The target is an HAD-superfamily hydrolase (subfamily IA, variant 1) from Archaeoglobaceae.

Target sequence: MELVVFDMDGTIIEFNLPIEEIKRKIGVQRRILEEILKSERREELLKTLESYEIEAAKNSKLYPHFKDFLSFLEENYVVTALYTRNSRKSVEIVLEKHDLSFDYVFTREKDIKPSPKPIVKLMEKKGLKREDAVMIGDFYFDYLTAKNCGIPFWMVLNSRNEIFLKEYEIKPDLIFRNYRELLSSLKL

Starting minibinder: MTKEEVFEKFSKEKIDNMFDLFKEVYRHDGGKGLSDEELYEKFIKAAMKYPDEVESNSLRADY

Predicted starting complex, target first:
Amino acid sequence: MELVVFDMDGTIIEFNLPIEEIKRKIGVQRRILEEILKSERREELLKTLESYEIEAAKNSKLYPHFKDFLSFLEENYVVTALYTRNSRKSVEIVLEKHDLSFDYVFTREKDIKPSPKPIVKLMEKKGLKREDAVMIGDFYFDYLTAKNCGIPFWMVLNSRNEIFLKEYEIKPDLIFRNYRELLSSLKL
Amino acid sequence: MTKEEVFEKFSKEKIDNMFDLFKEVYRHDGGKGLSDEELYEKFIKAAMKYPDEVESNSLRADY
Repeated sequence: MELVVFDMDGTIIEFNLPIEEIKRKIGVQRRILEEILKSERREELLKTLESYEIEAAKNSKLYPHFKDFLSFLEENYVVTALYTRNSRKSVEIVLEKHDLSFDYVFTREKDIKPSPKPIVKLMEKKGLKREDAVMIGDFYFDYLTAKNCGIPFWMVLNSRNEIFLKEYEIKPDLIFRNYRELLSSLKL
Repeated sequence: MTKEEVFEKFSKEKIDNMFDLFKEVYRHDGGKGLSDEELYEKFIKAAMKYPDEVESNSLRADY
């Protein structure tokens, strides 16, 4: 394992975005970001979305033991990346609040999940094979991103996403409940 | 919850959004051979059994 790519919301921090309120405020019914990007009011609506993301970032709560896991990766010379549909400003607030650092940070301004582009380019730059990289996430876009990259998907399991295994039939390569469990399994 | 309770709890718009996600995820893994109607019945059963989870996952589809 030479590269680990993390999602942010629901993966390293608890999910706390008020999605229904955002949809109502922006006036979209389905996929927020995709509908905004097609709109003639794109700039205005992105600012509105960003304001909600910034507020969520200020109130973000880091998952227990994530920093220990991140330190373990760094001590073992594993390249770390964050890949999120959040704005750069909101990501910077999360990183500062929790004193986090990643070797690479990909935000929605350049690339949007499930695009494999930034990860494939990074792997090419580093001379990495698909078996050398892992996507860690908790949701649909993370799974699709891993599939589009052709890399393993490790799923952080919780009560809300277990249904993906049962009813949506997603097949992660590894499932873990928390970062203490994951760290313990890798140190063996 | 019953099928009737699912349709009382969720607006038609919300049901359609939740089904769109279910269908997209199912088919991305090559879940071929099921019609939209067959997938809809599978989705409704999931919503009856796990209403909060199905709703939560459709809301998070953007993040």

Every structure and binding outcome here was predicted by computer rather than measured.

The first variant combined Y26L and L59P. The binder's Tyr26, in helix 2, only grazed target Glu167, Tyr168 and Glu169, while its Leu59, in helix 4, rested against target Ile19 and Glu20. The pair ranked far lower than the start, which remained the current lead. The model could no longer place the binder reliably. Proline lacks the backbone NH that a helix uses for hydrogen bonding, so a distorted helix 4 is plausible, but the two edits' effects cannot be separated.

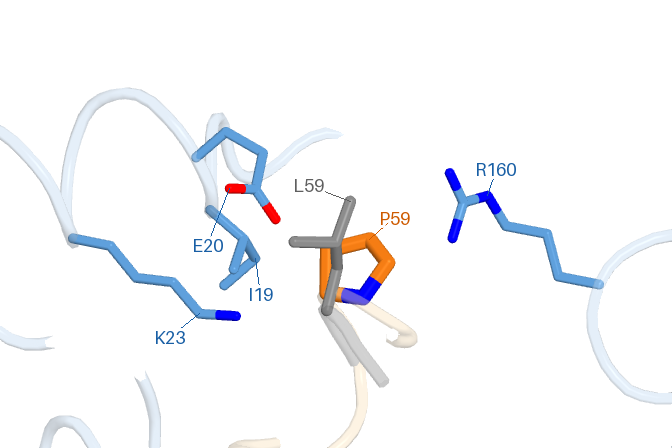
L59P beside target Ile19, Glu20, Lys23 and Arg160, with the old side chain in gray, the new one in orange and target residues in blue. Each close-up shows one of several predicted models, with close polar atoms joined by dashes; a bond that most other predictions lack is treated as absent in the text.

K14H replaced a helix 2 lysine that formed a salt bridge with target Glu20. The ranking hardly moved, and the edit was not kept. Histidine, shorter and mostly uncharged, found no steady partner on the target. Either the bridge contributed little, or a new hydrogen bond from binder Asp62 to the backbone of target Leu33 helped offset its loss.

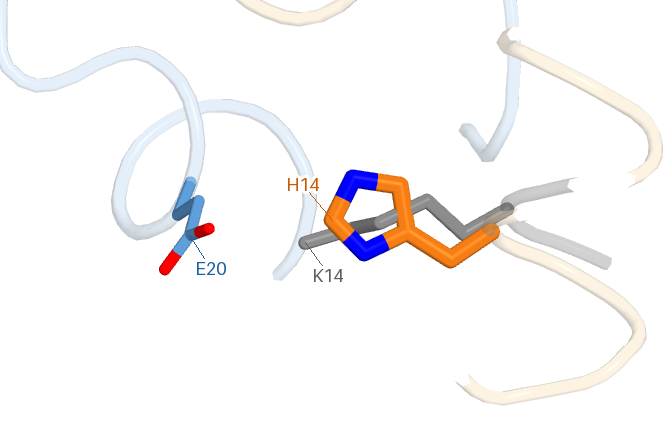
K14H with target Glu20.

Next came E13L with Y26F, both in helix 2. Binder Glu13 lay against target Gln29, and binder Tyr26 sat at the edge of the target's Glu167 to Glu169 stretch. By the model, this variant was much less likely to bind, and it was dropped. No dependable bound structure emerged, so contacts cannot say whether losing the carboxylate, the hydroxyl or both was responsible.

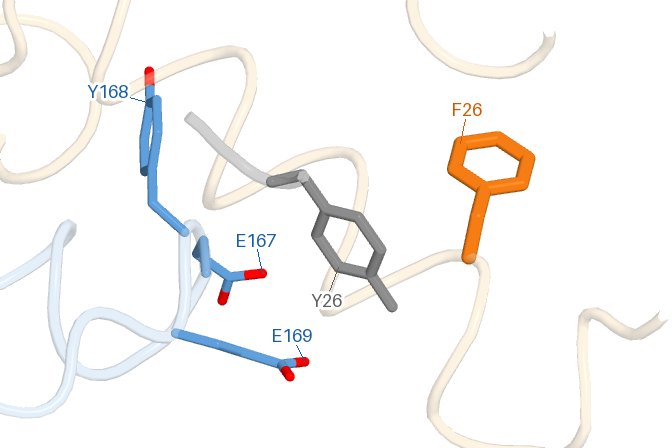
Y26F near target Glu167, Tyr168 and Glu169, with the variant overlaid on the earlier design's pose.

In helix 3, K42L put leucine in place of a lysine that paired with target Glu169. The modelled interface deteriorated sharply, leaving the start as the current lead. The binder's position on the target became uncertain. Leucine cannot form a salt bridge, and a positive charge near this acidic stretch may have helped orient the binder.

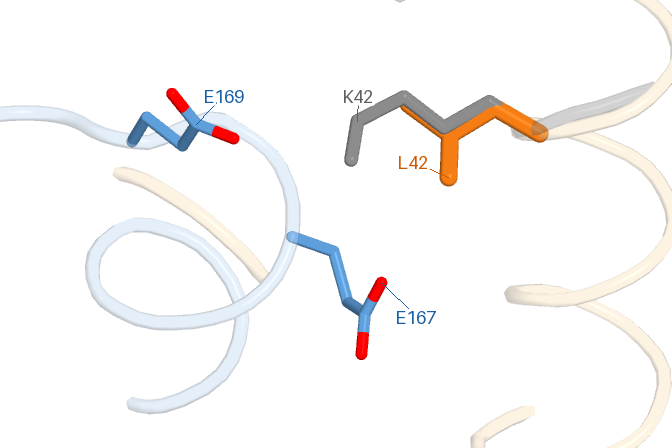
K42L superimposed on the earlier design's pose, with target Glu167 and Glu169.

V25L enlarged a helix 2 valine nestled against target Tyr140, Tyr168 and Ile170. This variant ranked level with the current lead and was set aside. Leucine still reached the tyrosines but lost Ile170, and binder Phe22 lost contact with target Glu167. The site seemed to accept either aliphatic side chain without rewarding the extra carbon.

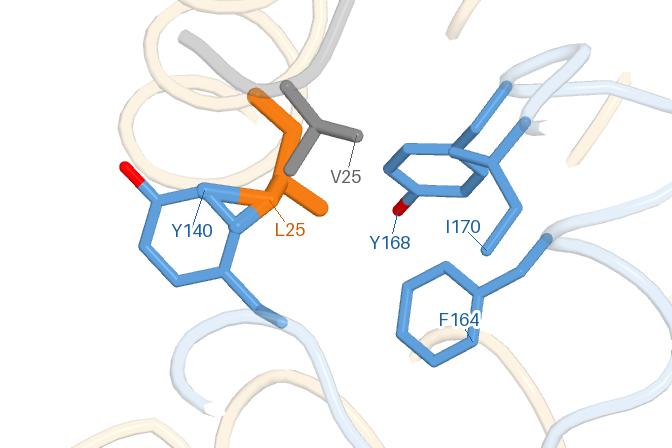
V25L among target Tyr140, Phe164, Tyr168 and Ile170.

V54P changed a helix 4 valine that only brushed target Ile163 and Tyr168. It ranked far lower and was discarded. The model found no convincing placement for the binder. Since valine had offered so little direct contact, the likelier cause was proline disturbing a helix that presents many other interface residues.

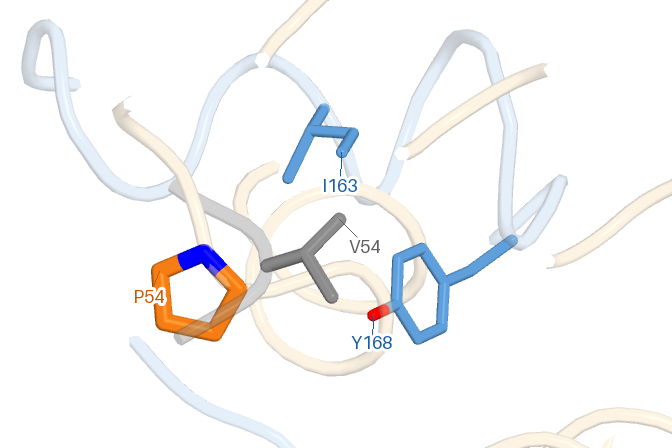
V54P near target Ile163 and Tyr168, shown on the earlier design's pose.

A61D added a charge in helix 4, where alanine lightly touched target Phe139 and Phe141. The model judged binding about as likely as before, so the current lead stood. Aspartate formed a salt bridge with target Arg30 and lay against Arg31, hydrogen bonding to its backbone. Meanwhile, binder Leu59 lost target Ile19. That loss, plus the cost of stripping water from a carboxylate, may have cancelled the gains.

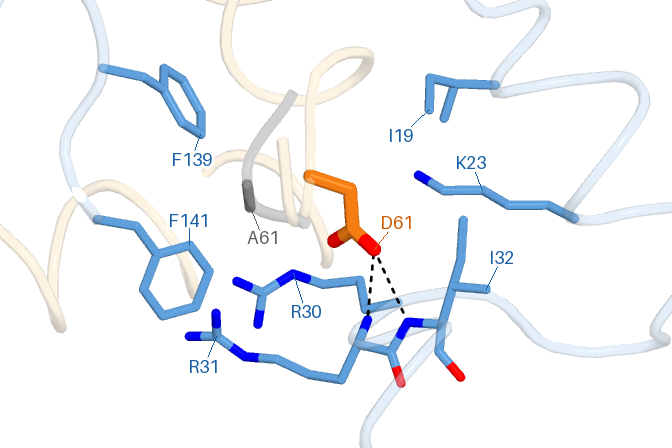
A61D with target residues including Arg30, Arg31, Phe139 and Phe141.

H28Y and R60Y were then made together. Binder His28, in helix 2, leaned on target Leu144 and Lys147. Binder Arg60, in helix 4, formed a salt bridge with target Asp138, hydrogen bonded to the Asp9 backbone and lay against Phe15 and Phe139. The ranking was essentially unchanged, and neither edit was carried forward. Tyr28 kept the histidine's contacts and added a hydrogen bond to target Asn148. Tyr60 gave up the arginine's polar bonds and settled against target Phe15, Ile19 and Arg160. A gain at one site could have hidden a loss at the other.

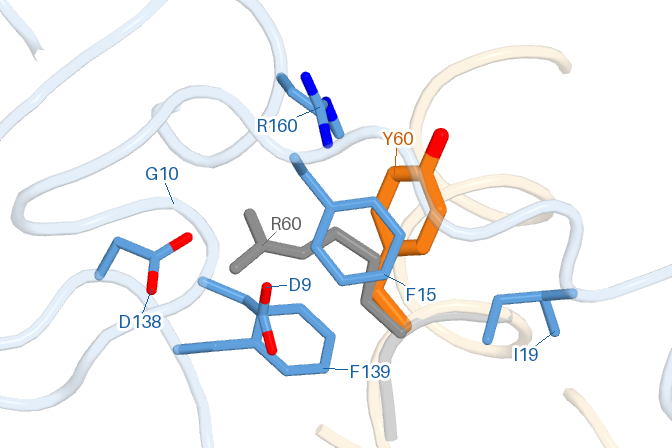
R60Y with nearby target residues, including Asp9, Phe15, Ile19, Asp138 and Arg160.

L21F placed an aromatic ring in helix 2, where leucine had contacted target Tyr140. The modelled interface improved greatly, and this variant became the current lead. Phenylalanine kept Tyr140 and also reached target Phe139, Phe164 and Tyr168. Its broad, flat ring probably filled an aromatic pocket that leucine had left partly empty. The gain came despite lost hydrogen bonds from binder Asn17 to the target's Gln29 backbone and from binder Glu24 to target Tyr140.

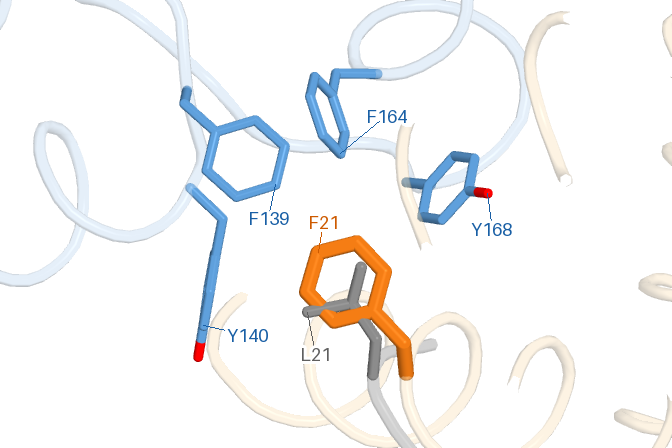
L21F among target Phe139, Tyr140, Phe164 and Tyr168.

The H28Y and R60Y pair was applied again, now alongside Phe21. Here binder His28 touched target Tyr140 as well as Leu144 and Lys147, and binder Arg60 bridged to target Asp7 as well as Asp138. The variant ranked far below the current lead and was dropped. Tyr28 lay against target Tyr143, Leu144 and Lys147, and Tyr60 against target Phe15, Phe139 and Arg160. The arginine's salt bridges were gone, as was one between binder Asp29 and target Lys147. The replaced residues may have been contributing more in this background, which would explain why a previously neutral pair became costly.

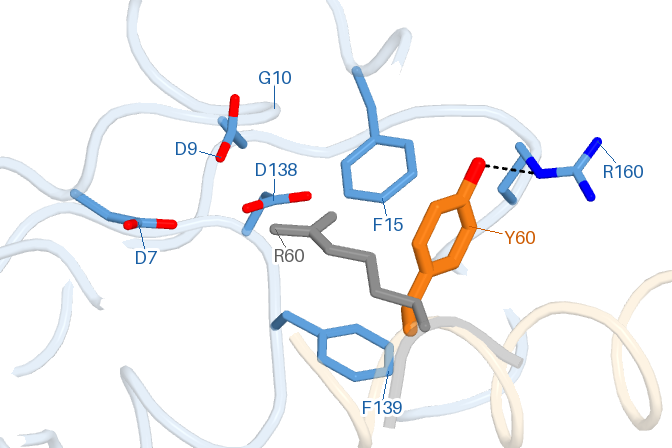
R60Y with target residues including Asp7, Phe15, Asp138, Phe139 and Arg160.

D29T altered the loop after helix 2, where aspartate hydrogen bonded to target Tyr143 and paired with Lys147. The modelled interface neither improved nor deteriorated appreciably, and the current lead was retained. Threonine sat against target Tyr143, Glu169 and Ile170, apparently an even trade of polar bonds for close packing.

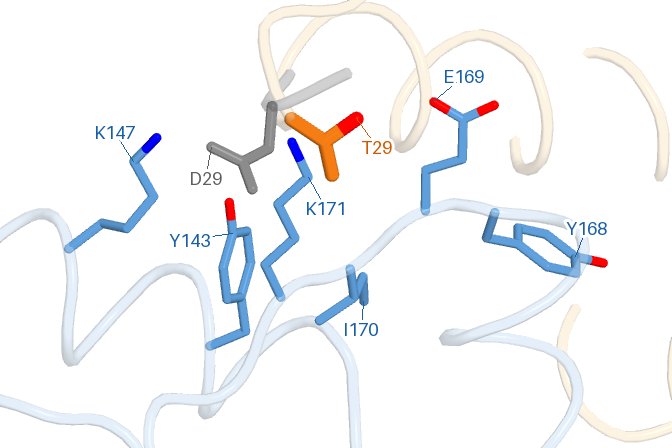
D29T near target Tyr143, Lys147, Glu169 and Ile170.

The following variant paired Y26M with D29T. In the current lead, binder Tyr26 rested on target Tyr168 and Glu169, and binder Asp29 still held target Tyr143 and Lys147. By the model, the combination was much more likely to bind, and both edits joined L21F in the new current lead. Met26 touched the same residues as the tyrosine had. Thr29 repeated its earlier packing and added a hydrogen bond to the backbone of target Tyr168. Because D29T alone was neutral, Y26M made the difference here, although it may need Thr29 to do so. Perhaps the flexible methionine let the neighbouring loop sit more snugly.

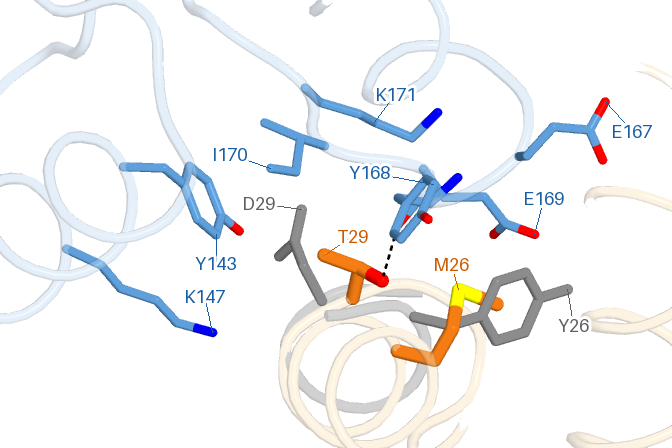
D29T and Y26M with target Tyr143, Lys147 and the Glu167 to Lys171 stretch.

A61Y put a large ring in helix 4, where alanine now lay against target Phe139. It ranked about the same as the current lead and was not adopted. Tyrosine hydrogen bonded to target Arg31 and touched Phe139, Tyr140 and Phe141. However, binder Asp62 lost its salt bridge to target Arg30, and the backbone of binder Tyr63 lost a hydrogen bond to target Arg85. As with aspartate at this position, new contacts seemed to come at the neighbours' expense.

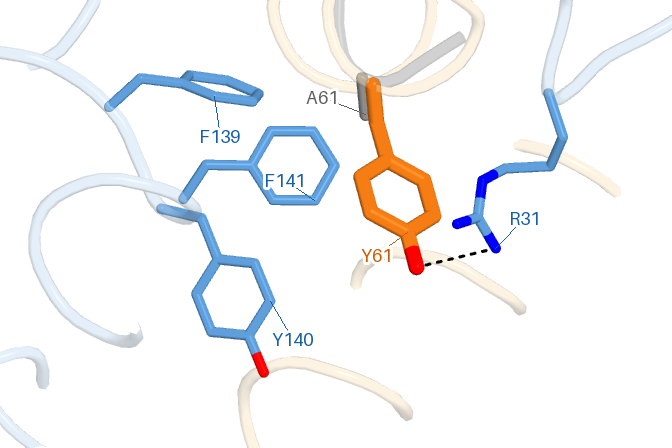
A61Y beside target Arg31, Phe139, Tyr140 and Phe141.

E13F replaced a helix 2 glutamate that by now only skimmed target Gln29. Binding became far less likely by the model, so the glutamate stayed. No reliable complex was predicted, and so slight a contact does not explain the drop. Both variants with a hydrophobic residue here fared badly, which may reflect a preference for a polar or acidic side chain.

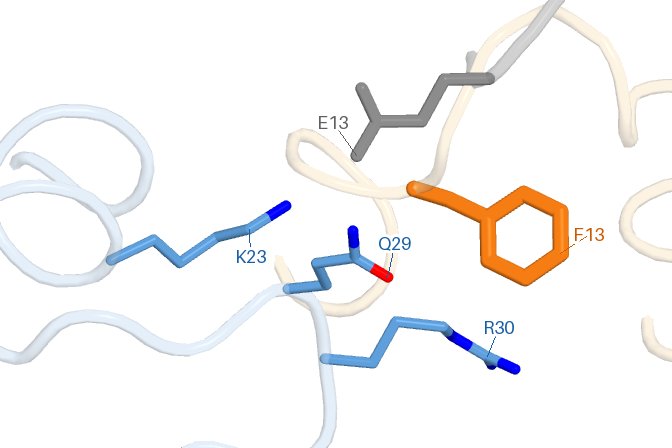
E13F overlaid on the earlier design's pose, with target Lys23, Gln29 and Arg30.

N17E and M26N came together in helix 2. Binder Asn17 lay against target Arg30, and binder Met26 against target Tyr168 and Glu169. The modelled interface deteriorated greatly, and the current lead held. Glu17 kept the Arg30 contact and gained a salt bridge to target Lys23, while Asn26 made only glancing contact with the target. Losing the methionine's nonpolar packing is a plausible cause, though neither edit was tested alone. Even a restored bridge from binder Lys42 to target Glu169 did not compensate.

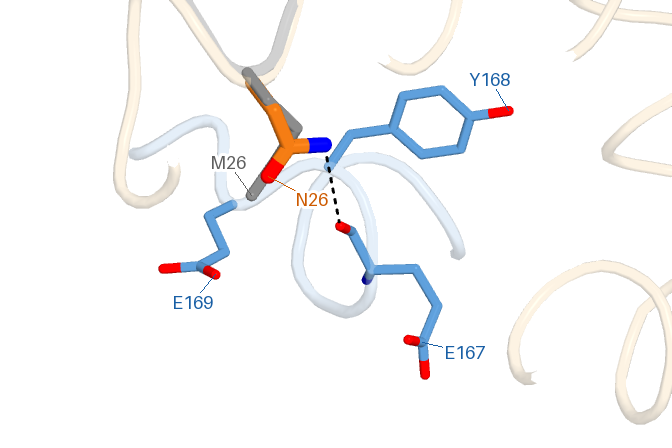
M26N beside target Glu167, Tyr168 and Glu169.

The best design overall carried L21F, Y26M and D29T. It ranked far higher than the start, and its interface was predicted with confidence.

Final sequence: MTKEEVFEKFSKEKIDNMFDFFKEVMRHTGGKGLSDEELYEKFIKAAMKYPDEVESNSLRADY

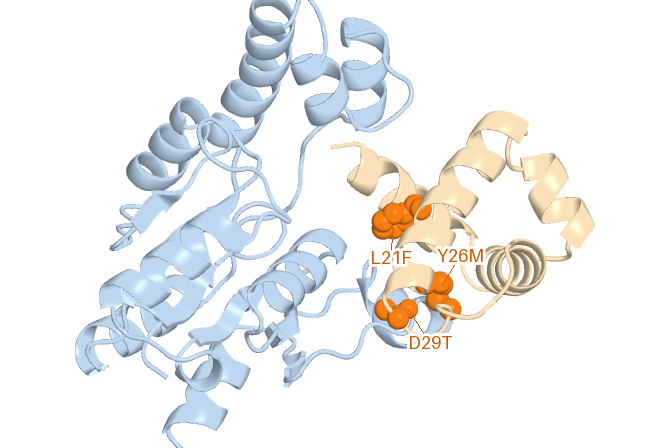
The whole final complex, with the target in pale blue, the binder in pale orange and side chains that differ from the start as orange spheres.

Against this target, the predictions favor a nonpolar face on binder helix 2. That means phenylalanine at 21 to meet target Phe139, Tyr140, Phe164 and Tyr168, and valine or leucine at 25. Methionine at 26, together with threonine at 29, suits the target's Tyr168 to Ile170 segment. Alongside, binder Asp20 and Glu24 supply acidic partners for target Arg30 and Arg31, though neither was varied.

Helix 4 and the chain end carry much of the remaining modelled interface. Arginine at 60 suits the acidic site around target Asp138 and looks the safer choice, although it was only replaced together with His28. The binder's unedited Asn57, Asp62 and Tyr63 add hydrogen bonds and packing, and alanine suffices at 61.

The predictions argue against proline in helix 4, hydrophobic replacements for binder Glu13 or Lys42 and, more tentatively, a short polar residue at 26. No variant ranked higher when an edited residue gained a salt bridge, whereas fitting the target's aromatic surface was strongly favored.